# Replacements in a minibinder against pyridoxal kinase

The target is pyridoxal kinase from Staphylococcus.

Target sequence: MNVFEKQLKTAISIGPDAIKTGMLGTQEIIKCAQEAYEASGADYFVVDPVMVCKGEDEVLNPGNTDAMIKYLLPKATVVTPNLFEAGQLSGLGKLSSIEDMKKAAQIIYDKGTPHVIIKGGKALDQDKSYDLYYDGNHFYQLTTDIFQQSYNHGAGCTFAAATTAYLANGKTPKEAVIAAKAFVASAIKNGWKMNDFVGPVDHSAYNRIEHIDVDVTEV

Starting minibinder sequence: SIKVSITVALVLPGPDNKRVILISFYYDDDDDKNNYKLIVFDINDGHMYYYDADDDDDAEDILRRLLR

The two are predicted to dock like this:
């Protein structure tokens, strides 16, 4: 706890334009993360509501879901759950369709987050990656091709990090999530490893090889 | 075990605002060590640079060099 608090002070002391959470192991840490955002002066708070330990299929502390709902969602600019996480945050459990994702997104929005992006990925379709974006008024389906590569772990962390970077750079939340989906698709297509957040630093595939089109359809 | 990650994003000064630093702070109580990963992300050109830091003082020194 004391080490974590010192790390937070270091992180916010640089005057960040945006903050993203990843794995937050306890309810106390979740509350501290919210407080650090409030103290930071950052304009944007991106919540990646991680619920499963890296490399394990174990759910984190069960009370962490309630703490995320209580402390993080009311302050978040954008929340980026996968299907499982969206099911937990909404209380709907298993989400199996775009219609289920729309219901979950509305519930999550009602908990205080104005921009909700549910990452469906290849869970819904073998050939296409579908994500659902909700801004409080309109539902959009974001679609790319699925590019099969040896390493696609960390794509969720990469998406949330890219969203955070695009927000800090001045994109609207809608523009940021679309750009982030294109960035992740390009990185996967070009074999970039996604381990540990963004992966090894060398070159970004989004800007170097080709722009991946994201199909945006109101649903 | 307790694992934590927080990432901050900062736009670097420049004529086009093309660069964003992503700084990820990791803690894992099973390893009894701090991990800092600093990633410079150039949104237009796609250059990413990765820096490990062993403790808070190293991270602060690296940040100061990058922000100069």
């Amino acid at each position: 706890m004391n080490v974590f608090e010192k790390q937070l002070k270091t992180a916010i002391s640089i005057g960040p334009d945006a903050i993203k959470t990843g794995m937050l192991g306890t309810q106390e840490i979740i509350k501290c993360a919210q407080e650090a955002y409030e103290a930071s002066g950052a304009d944007y708070f991106v919540v990646d509501p991680v619920m499963v330990c890296k490399g394990e299929d174990e759910v984190l502390n069960p009370g962490n879901t309630d703490a995320m709902i209580k402390y993080l969602l009311p302050k978040a600019t954008v929340v980026t759950p996968n299907l499982f996480e969206a099911g937990q945050l909404s209380g709907l459990g298993k989400l199996s369709s775009i219609e289920d994702m729309k219901k979950a997104a509305q519930i999550i929005y009602d908990k205080g987050t104005p921009h909700v992006i549910i990452k469906g990925g290849k869970a819904l379709d073998q050939d296409k990656s579908y994500d659902l974006y909700y801004d409080g008024n309109h539902f959009y389906q974001l679609t790319t091709d699925i590019f099969q590569q040896s390493y696609n772990h960390g794509a969720g962390c990469t998406f949330a990090a890219a969203t955070t970077a695009y927000l800090a750079n001045g994109k609207t939340p809608k523009e940021a999530v679309i750009a982030a989906k294109a960035f992740v698709a390009s990185a996967i297509k070009n074999g970039w490893k996604m381990n540990d957040f963004v992966g090894p630093v060398d070159h970004s595939a989004y800007n170097r090889i080709e722009h991946i089109d994201v199909d945006v359809t109101e649903v | 075990s307790i694992k934590v990650s927080i990432t901050v994003a900062l736009v670097l000064p420049g004529p086009d605002n093309k660069r964003v630093i992503l700084i990820s702070f990791y803690y894992d109580d099973d390893d009894d060590k701090n991990n800092y990963k600093l990633i410079v992300f150039d949104i237009n050109d796609g250059h990413m640079y990765y820096y490990d830091a062993d403790d808070d003082d190293d991270a602060e020194d690296i940040l100061r060099r990058l922000l100069r």

All structures and all gains or losses in binding are computed predictions, untested by experiment.

## V11K and N17R

What happens when the starting binder takes on positive charge through V11K and N17R?

It is expected to bind about as well as before, so the starting design remains the parent, the best design so far. In the binder's first strand, K11 keeps the backbone hydrogen bond to target D17 and shifts its packing from target A168 to N169. In a binder loop, R17 loses the backbone hydrogen bond to target N169.

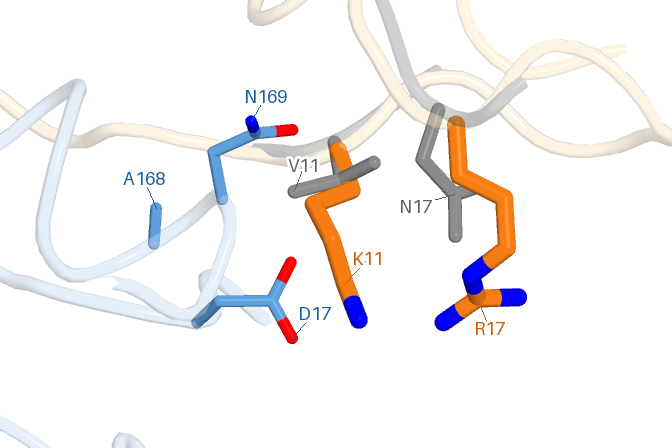
V11K and N17R, with old side chains in gray, new ones in orange, and target D17, A168 and N169 in blue. Throughout, dashed lines are the polar contacts of just the one model drawn; the text counts only contacts that most of the models share.

## L10K and I43T

How does the binder fare when L10K and I43T make hydrophobic positions polar?

It is expected to be a stronger binder and becomes the parent. Binder L10 rested against target P16, whereas K10 lies against I14 and hydrogen-bonds to the G15 backbone. Binder T43, in a loop, retains the packing against target Y166 and N169 and adds a hydrogen bond to N169. Both combine packing with a polar contact, and either could be responsible.

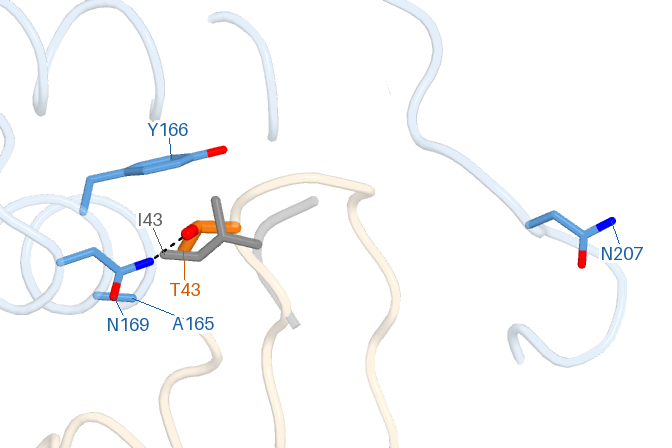
I43T beside target A165, Y166, N169 and N207.

## D45H and Y50M

What follows from D45H in a binder loop and Y50M in its fourth strand?

Predicted binding is essentially unchanged, and the parent stays. H45 gives up faint contact with target R208 and I209. M50 settles against target F197, whereas tyrosine only grazed P200, but the exchange brings no net benefit.

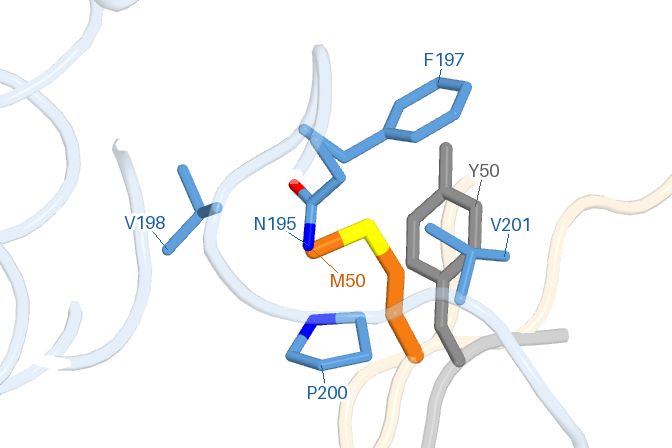
Y50M near target F197, V198 and P200.

## V8L and D56R

What do a longer side chain in the first strand, V8L, and a charge reversal in the helix, D56R, do?

Together they are expected to make a stronger binder, and both are kept. L8 holds valine's contacts with target A11, P16 and I19 and also reaches I12 and I14, plausibly filling this hydrophobic patch better. Binder R56 meets target T10, where aspartate had no lasting partner. The trial cannot divide the credit.

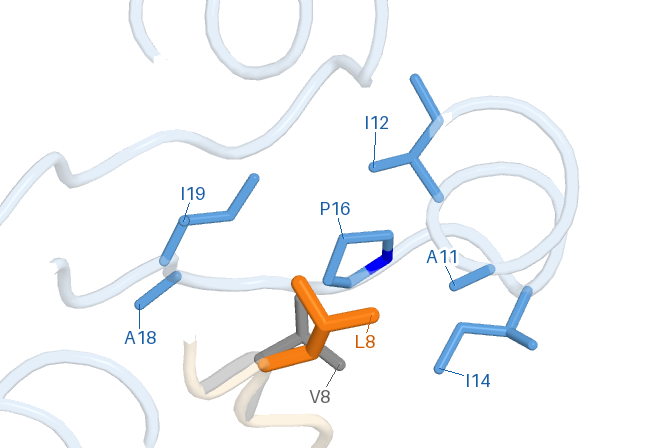
V8L among target A11, I12, I14, P16 and I19.

## D45T and Y50R

How do binder positions 45 and 50 respond to D45T and Y50R?

This design, expected to be a stronger binder, becomes the parent. Tyrosine lay against target F197 and V198. R50 contacts N195 and V198, hydrogen-bonds to the N195 backbone, and pairs its own backbone with that of F197. Binder T45 merely brushes target I209, as aspartate did, so the contacts point toward arginine without isolating it.

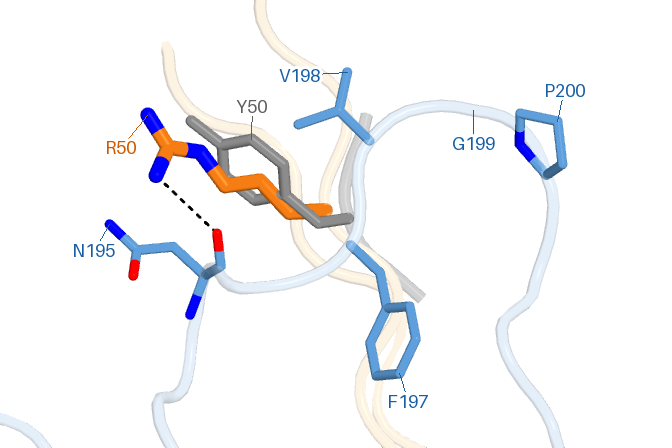
Y50R alongside target N195, F197 and V198.

## H47E

Does an acid in the binder's fourth strand, H47E, make a difference?

Expected binding is about level with the parent's, and histidine stays. E47 preserves the contact with target Y206, and both it and binder T45 now touch target R208. Despite the opposite charges, no salt bridge appears.

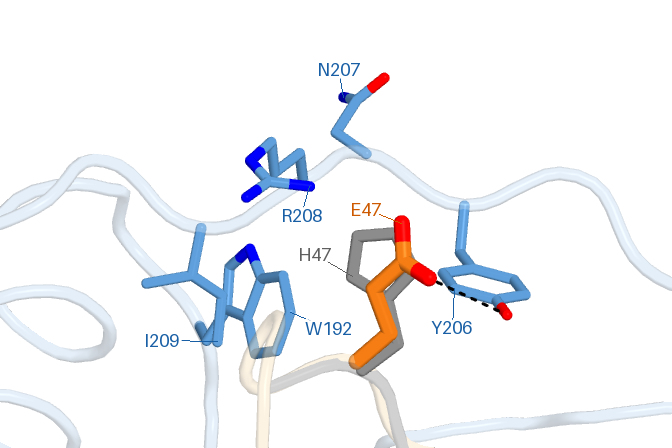
H47E near target Y206, N207 and R208.

## A9R

What if A9R puts a long, charged side chain in the first strand?

The result is expected to be a far weaker binder and is discarded. The backbone bonds to target D17 and A18 survive, but R9 leans on A165 and A168 instead of A18, and the binder shifts. Binder V20 and L22 lose target A165, and binder L8 loses target I14. Arginine probably needs more room than this site offers.

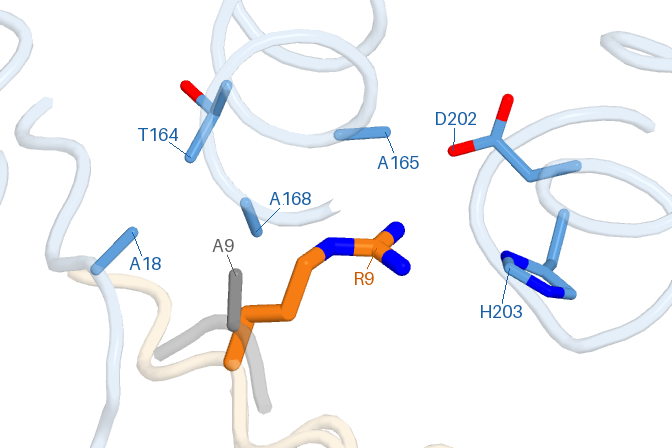
A9R among target A18, T164, A165 and A168.

## K10R and R68Q

How much do K10R and, at the binder's end, R68Q matter?

Little change in binding is expected, and neither is kept. K10 hydrogen-bonds to the target backbone at I14 and G15, while R10 retains only the I14 bond, so either basic residue seems to serve. Binder position 68 has no persistent target contact in either form.

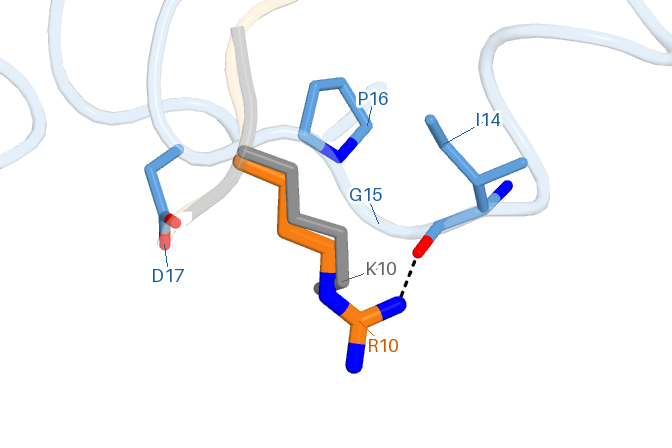
K10R beside target I14, G15 and P16.

## S5D and T43L

What comes of pairing an acidic S5D with a hydrophobic T43L?

The design is expected to be a weaker binder, so the parent stands. In the first strand, D5 keeps the backbone bonds to target G22 and M23 and gains a salt bridge to K20. Binder L43 still lies against target Y166 and N169 but loses threonine's hydrogen bond. That loss, or the cost of stripping water from aspartate, may outweigh the salt bridge.

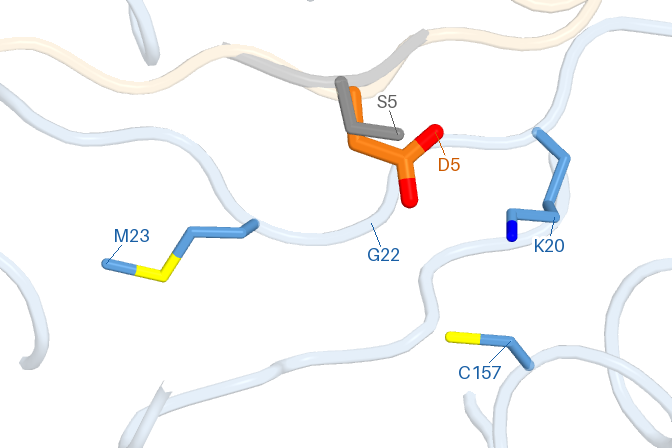
S5D near target K20, G22 and M23.

## Y27F and R50I

What happens when Y27F and R50I remove polar groups from the second and fourth strands?

A weaker binder is expected, and both replacements are dropped. F27 loses tyrosine's contact with target F4. I50 only skims the target loop around F197, without arginine's hydrogen bonds to N195 and F197. Either loss could matter.

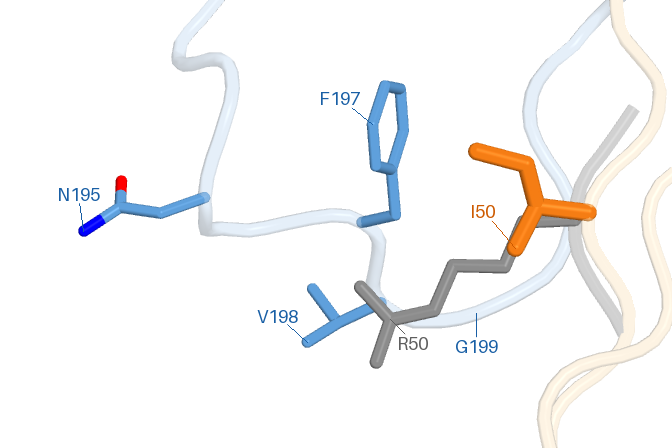
R50I beside target N195, F197 and V198.

## V11M and Y36K

How does the parent take V11M together with Y36K in its third strand?

It is expected to become a much weaker binder, and neither is carried forward. M11 keeps the backbone bond to target D17 and trades A168 for N169, much as lysine did without harm. K36 loses tyrosine's light touch on target Q7, and binder K10 loses its bond to target I14. These modest changes do not explain so large a drop.

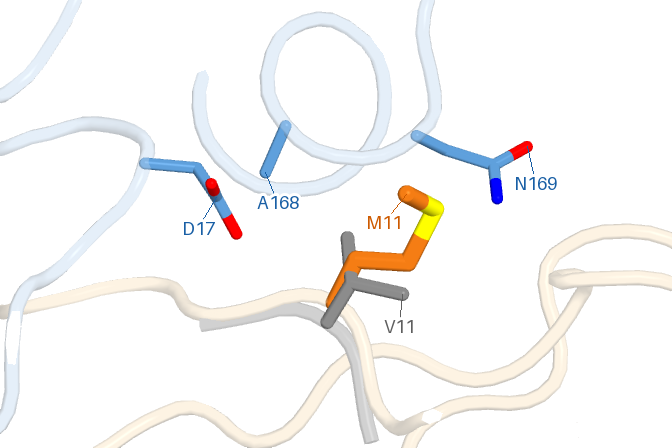
V11M near target D17, A168 and N169.

## L22Y and R50M

What is the effect of an aromatic ring in the second strand, L22Y, combined with R50M?

This variant is expected to be a far weaker binder and is set aside. Y22 keeps leucine's contact with target A165 and adds packing and a hydrogen bond at A161, yet its bulk may fit poorly against that helix. M50 loses arginine's hydrogen bonds to the target loop, so neither replacement can be blamed alone.

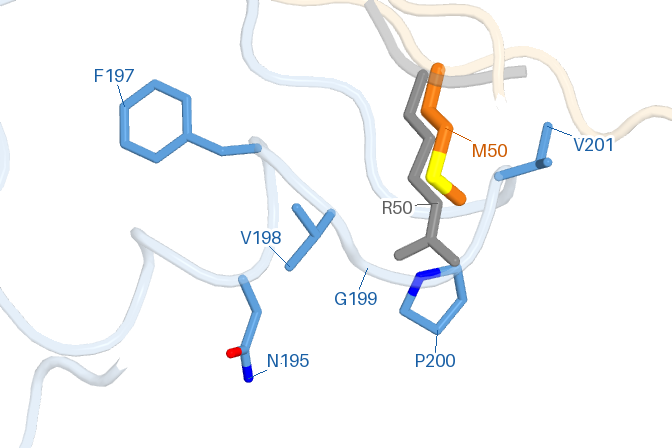
R50M alongside target N195, F197, V198 and V201.

## N34H and R50Q

Where do N34H in a binder loop and R50Q leave the design?

It is expected to be a comparable binder, and the parent is retained. H34 touches target Q7 instead of hydrogen-bonding to it. Q50 exchanges arginine's bonds for contact with target V201, while binder K3 gains a salt bridge to target E56. Arginine's bonds therefore seem dispensable or open to compensation.

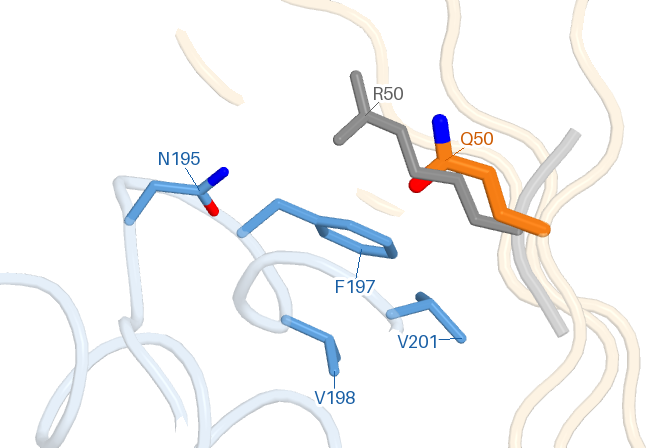
R50Q near target N195, F197, V198 and V201.

## A9K and V20L

What results from enlarging side chains in the first and second strands with A9K and V20L?

The expectation is a far weaker binder, which is not kept. In the parent, A9 sits against target A18, and binder V20 against target A165 and N169. The variant cannot be placed reliably on the target, so its contacts are unknown. Crowding at position 9 would agree with A9R, though V20L may contribute.

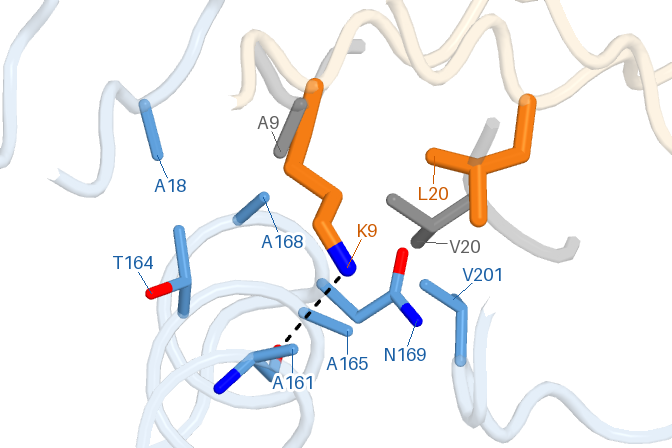
A9K and V20L with target A18, A165 and N169.

## F25I

What does exchanging a ring for a branched side chain, F25I, do in the second strand?

The design is expected to be a stronger binder and becomes the parent. I25 keeps the contact with target F4 but gives up target L8, and binder N34 loses its bond to target Q7. Meanwhile, binder I2 gains contact with target M1 and G25, and binder S5 adds a hydrogen bond to the target M23 backbone. The smaller residue may let the first strand seat better.

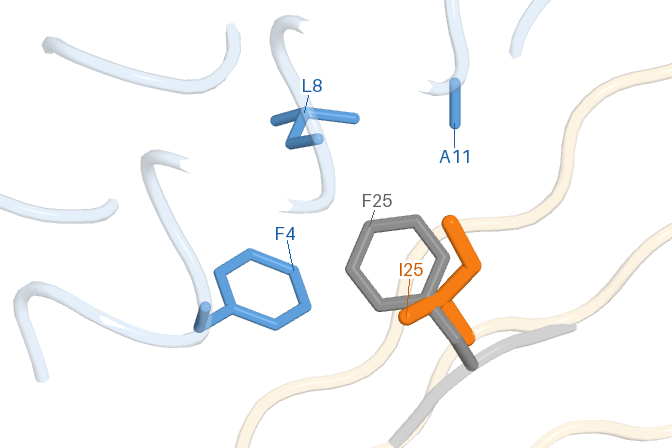
F25I beside target F4, L8 and A11.

## K10F and L22N

What if K10F makes one binder position aromatic while L22N makes another polar?

A much weaker binder is expected, and the parent stays. F10 lies along target I14, G15 and P16, but its ring cannot supply lysine's hydrogen bonds. N22 bonds to the target A161 backbone while losing leucine's packing against A165. Each replacement plausibly removes chemistry suited to its site.

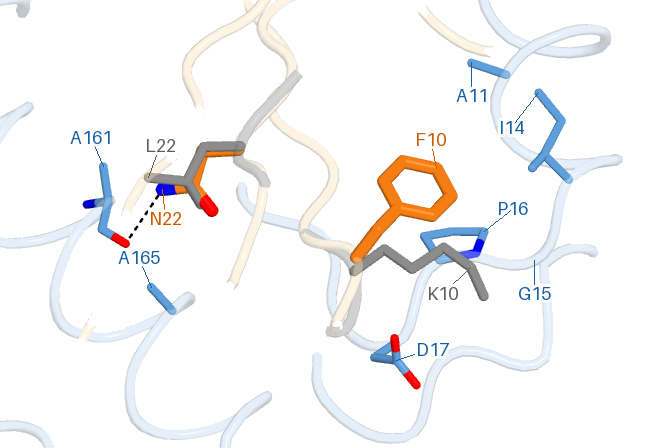
K10F and L22N with target I14, G15, P16, A161 and A165.

## R50V and R56N

How does the binder respond to giving up arginines through R50V and R56N?

It is expected to be a weaker binder, so both arginines remain. In this parent, R50 only grazes the target loop, and V50 is similarly peripheral, brushing target H203. N56 leaves target T10 to hydrogen-bond with Q7. Binder I2 also loses target M1, G25 and T26, so part of the cost may be indirect.

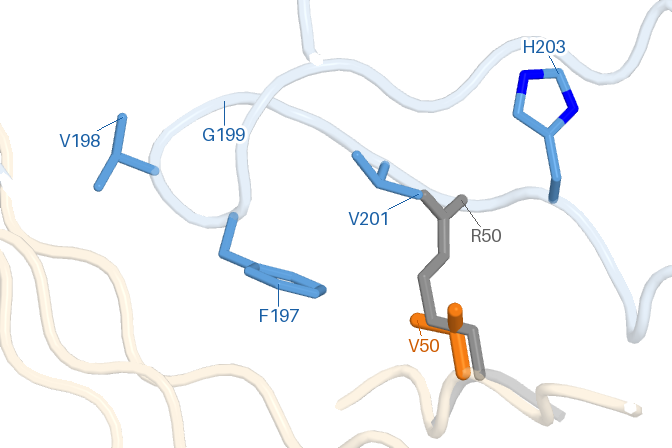
R50V near target F197, V198, V201 and H203.

## V11K and Y26F

What does V11K do when paired with Y26F in the second strand?

Binding is expected to stay about the same, and neither is adopted. K11 keeps valine's contacts with target D17 and A168 and adds N169. Binder F26 loses only a marginal contact with target D196.

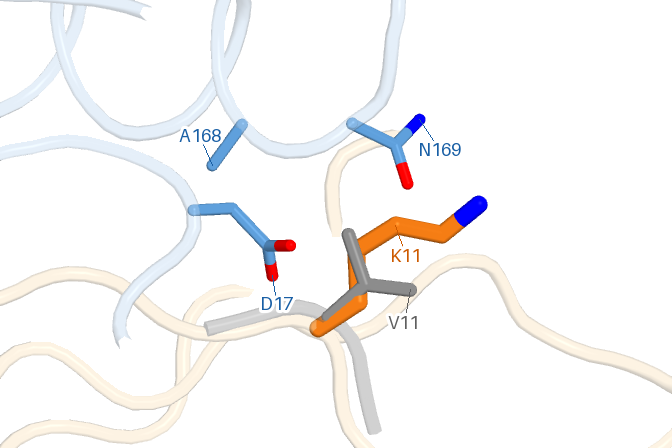
V11K beside target D17, A168 and N169.

## The final design and what the target wants

The best design carries V8L, L10K, F25I, I43T, D45T, Y50R and D56R. It is expected to be a far stronger binder than the starting design, and its interface is modelled with confidence.

Final sequence: SIKVSITLAKVLPGPDNKRVILISIYYDDDDDKNNYKLIVFDTNTGHMYRYDADDRDDAEDILRRLLR

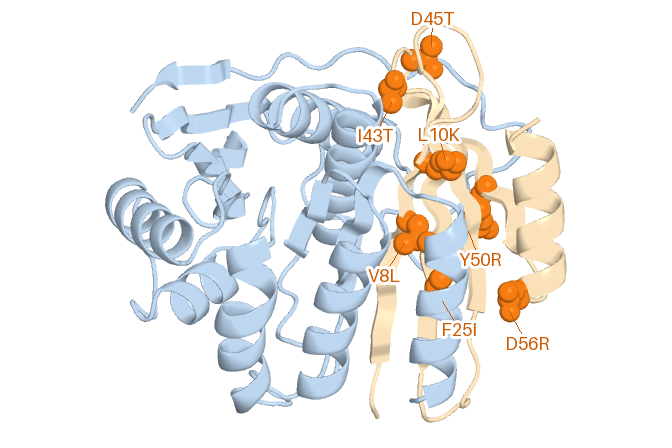
The whole final complex, with the target pale blue, the binder pale orange, and side chains that differ from the start as orange spheres.

The predictions favor a binder whose first strand pairs with the target backbone, through binder K3, S5, T7 and A9, along target D17 to G25. Between these, hydrophobic V4, I6 and L8 meet the target's nonpolar residues, including F4, A11, I12 and I29. At binder position 25, isoleucine is preferred to phenylalanine, the only gain traced to a single replacement.

Less certainly, the paired trials favor a basic hydrogen-bond donor at binder position 10, leucine at 22 against target A165, and threonine at 43 bonding to target N169. They also support arginine at binder positions 50 and 56, although the contacts of R50 vary and glutamine is tolerated there in one pairing.

The predictions argue most clearly against long, charged side chains at binder position 9. Tyrosine or asparagine at 22 and the combination of V11M with Y36K also look unfavorable. A new hydrogen bond or salt bridge does not ensure stronger predicted binding, so it should be weighed against the contacts lost around it.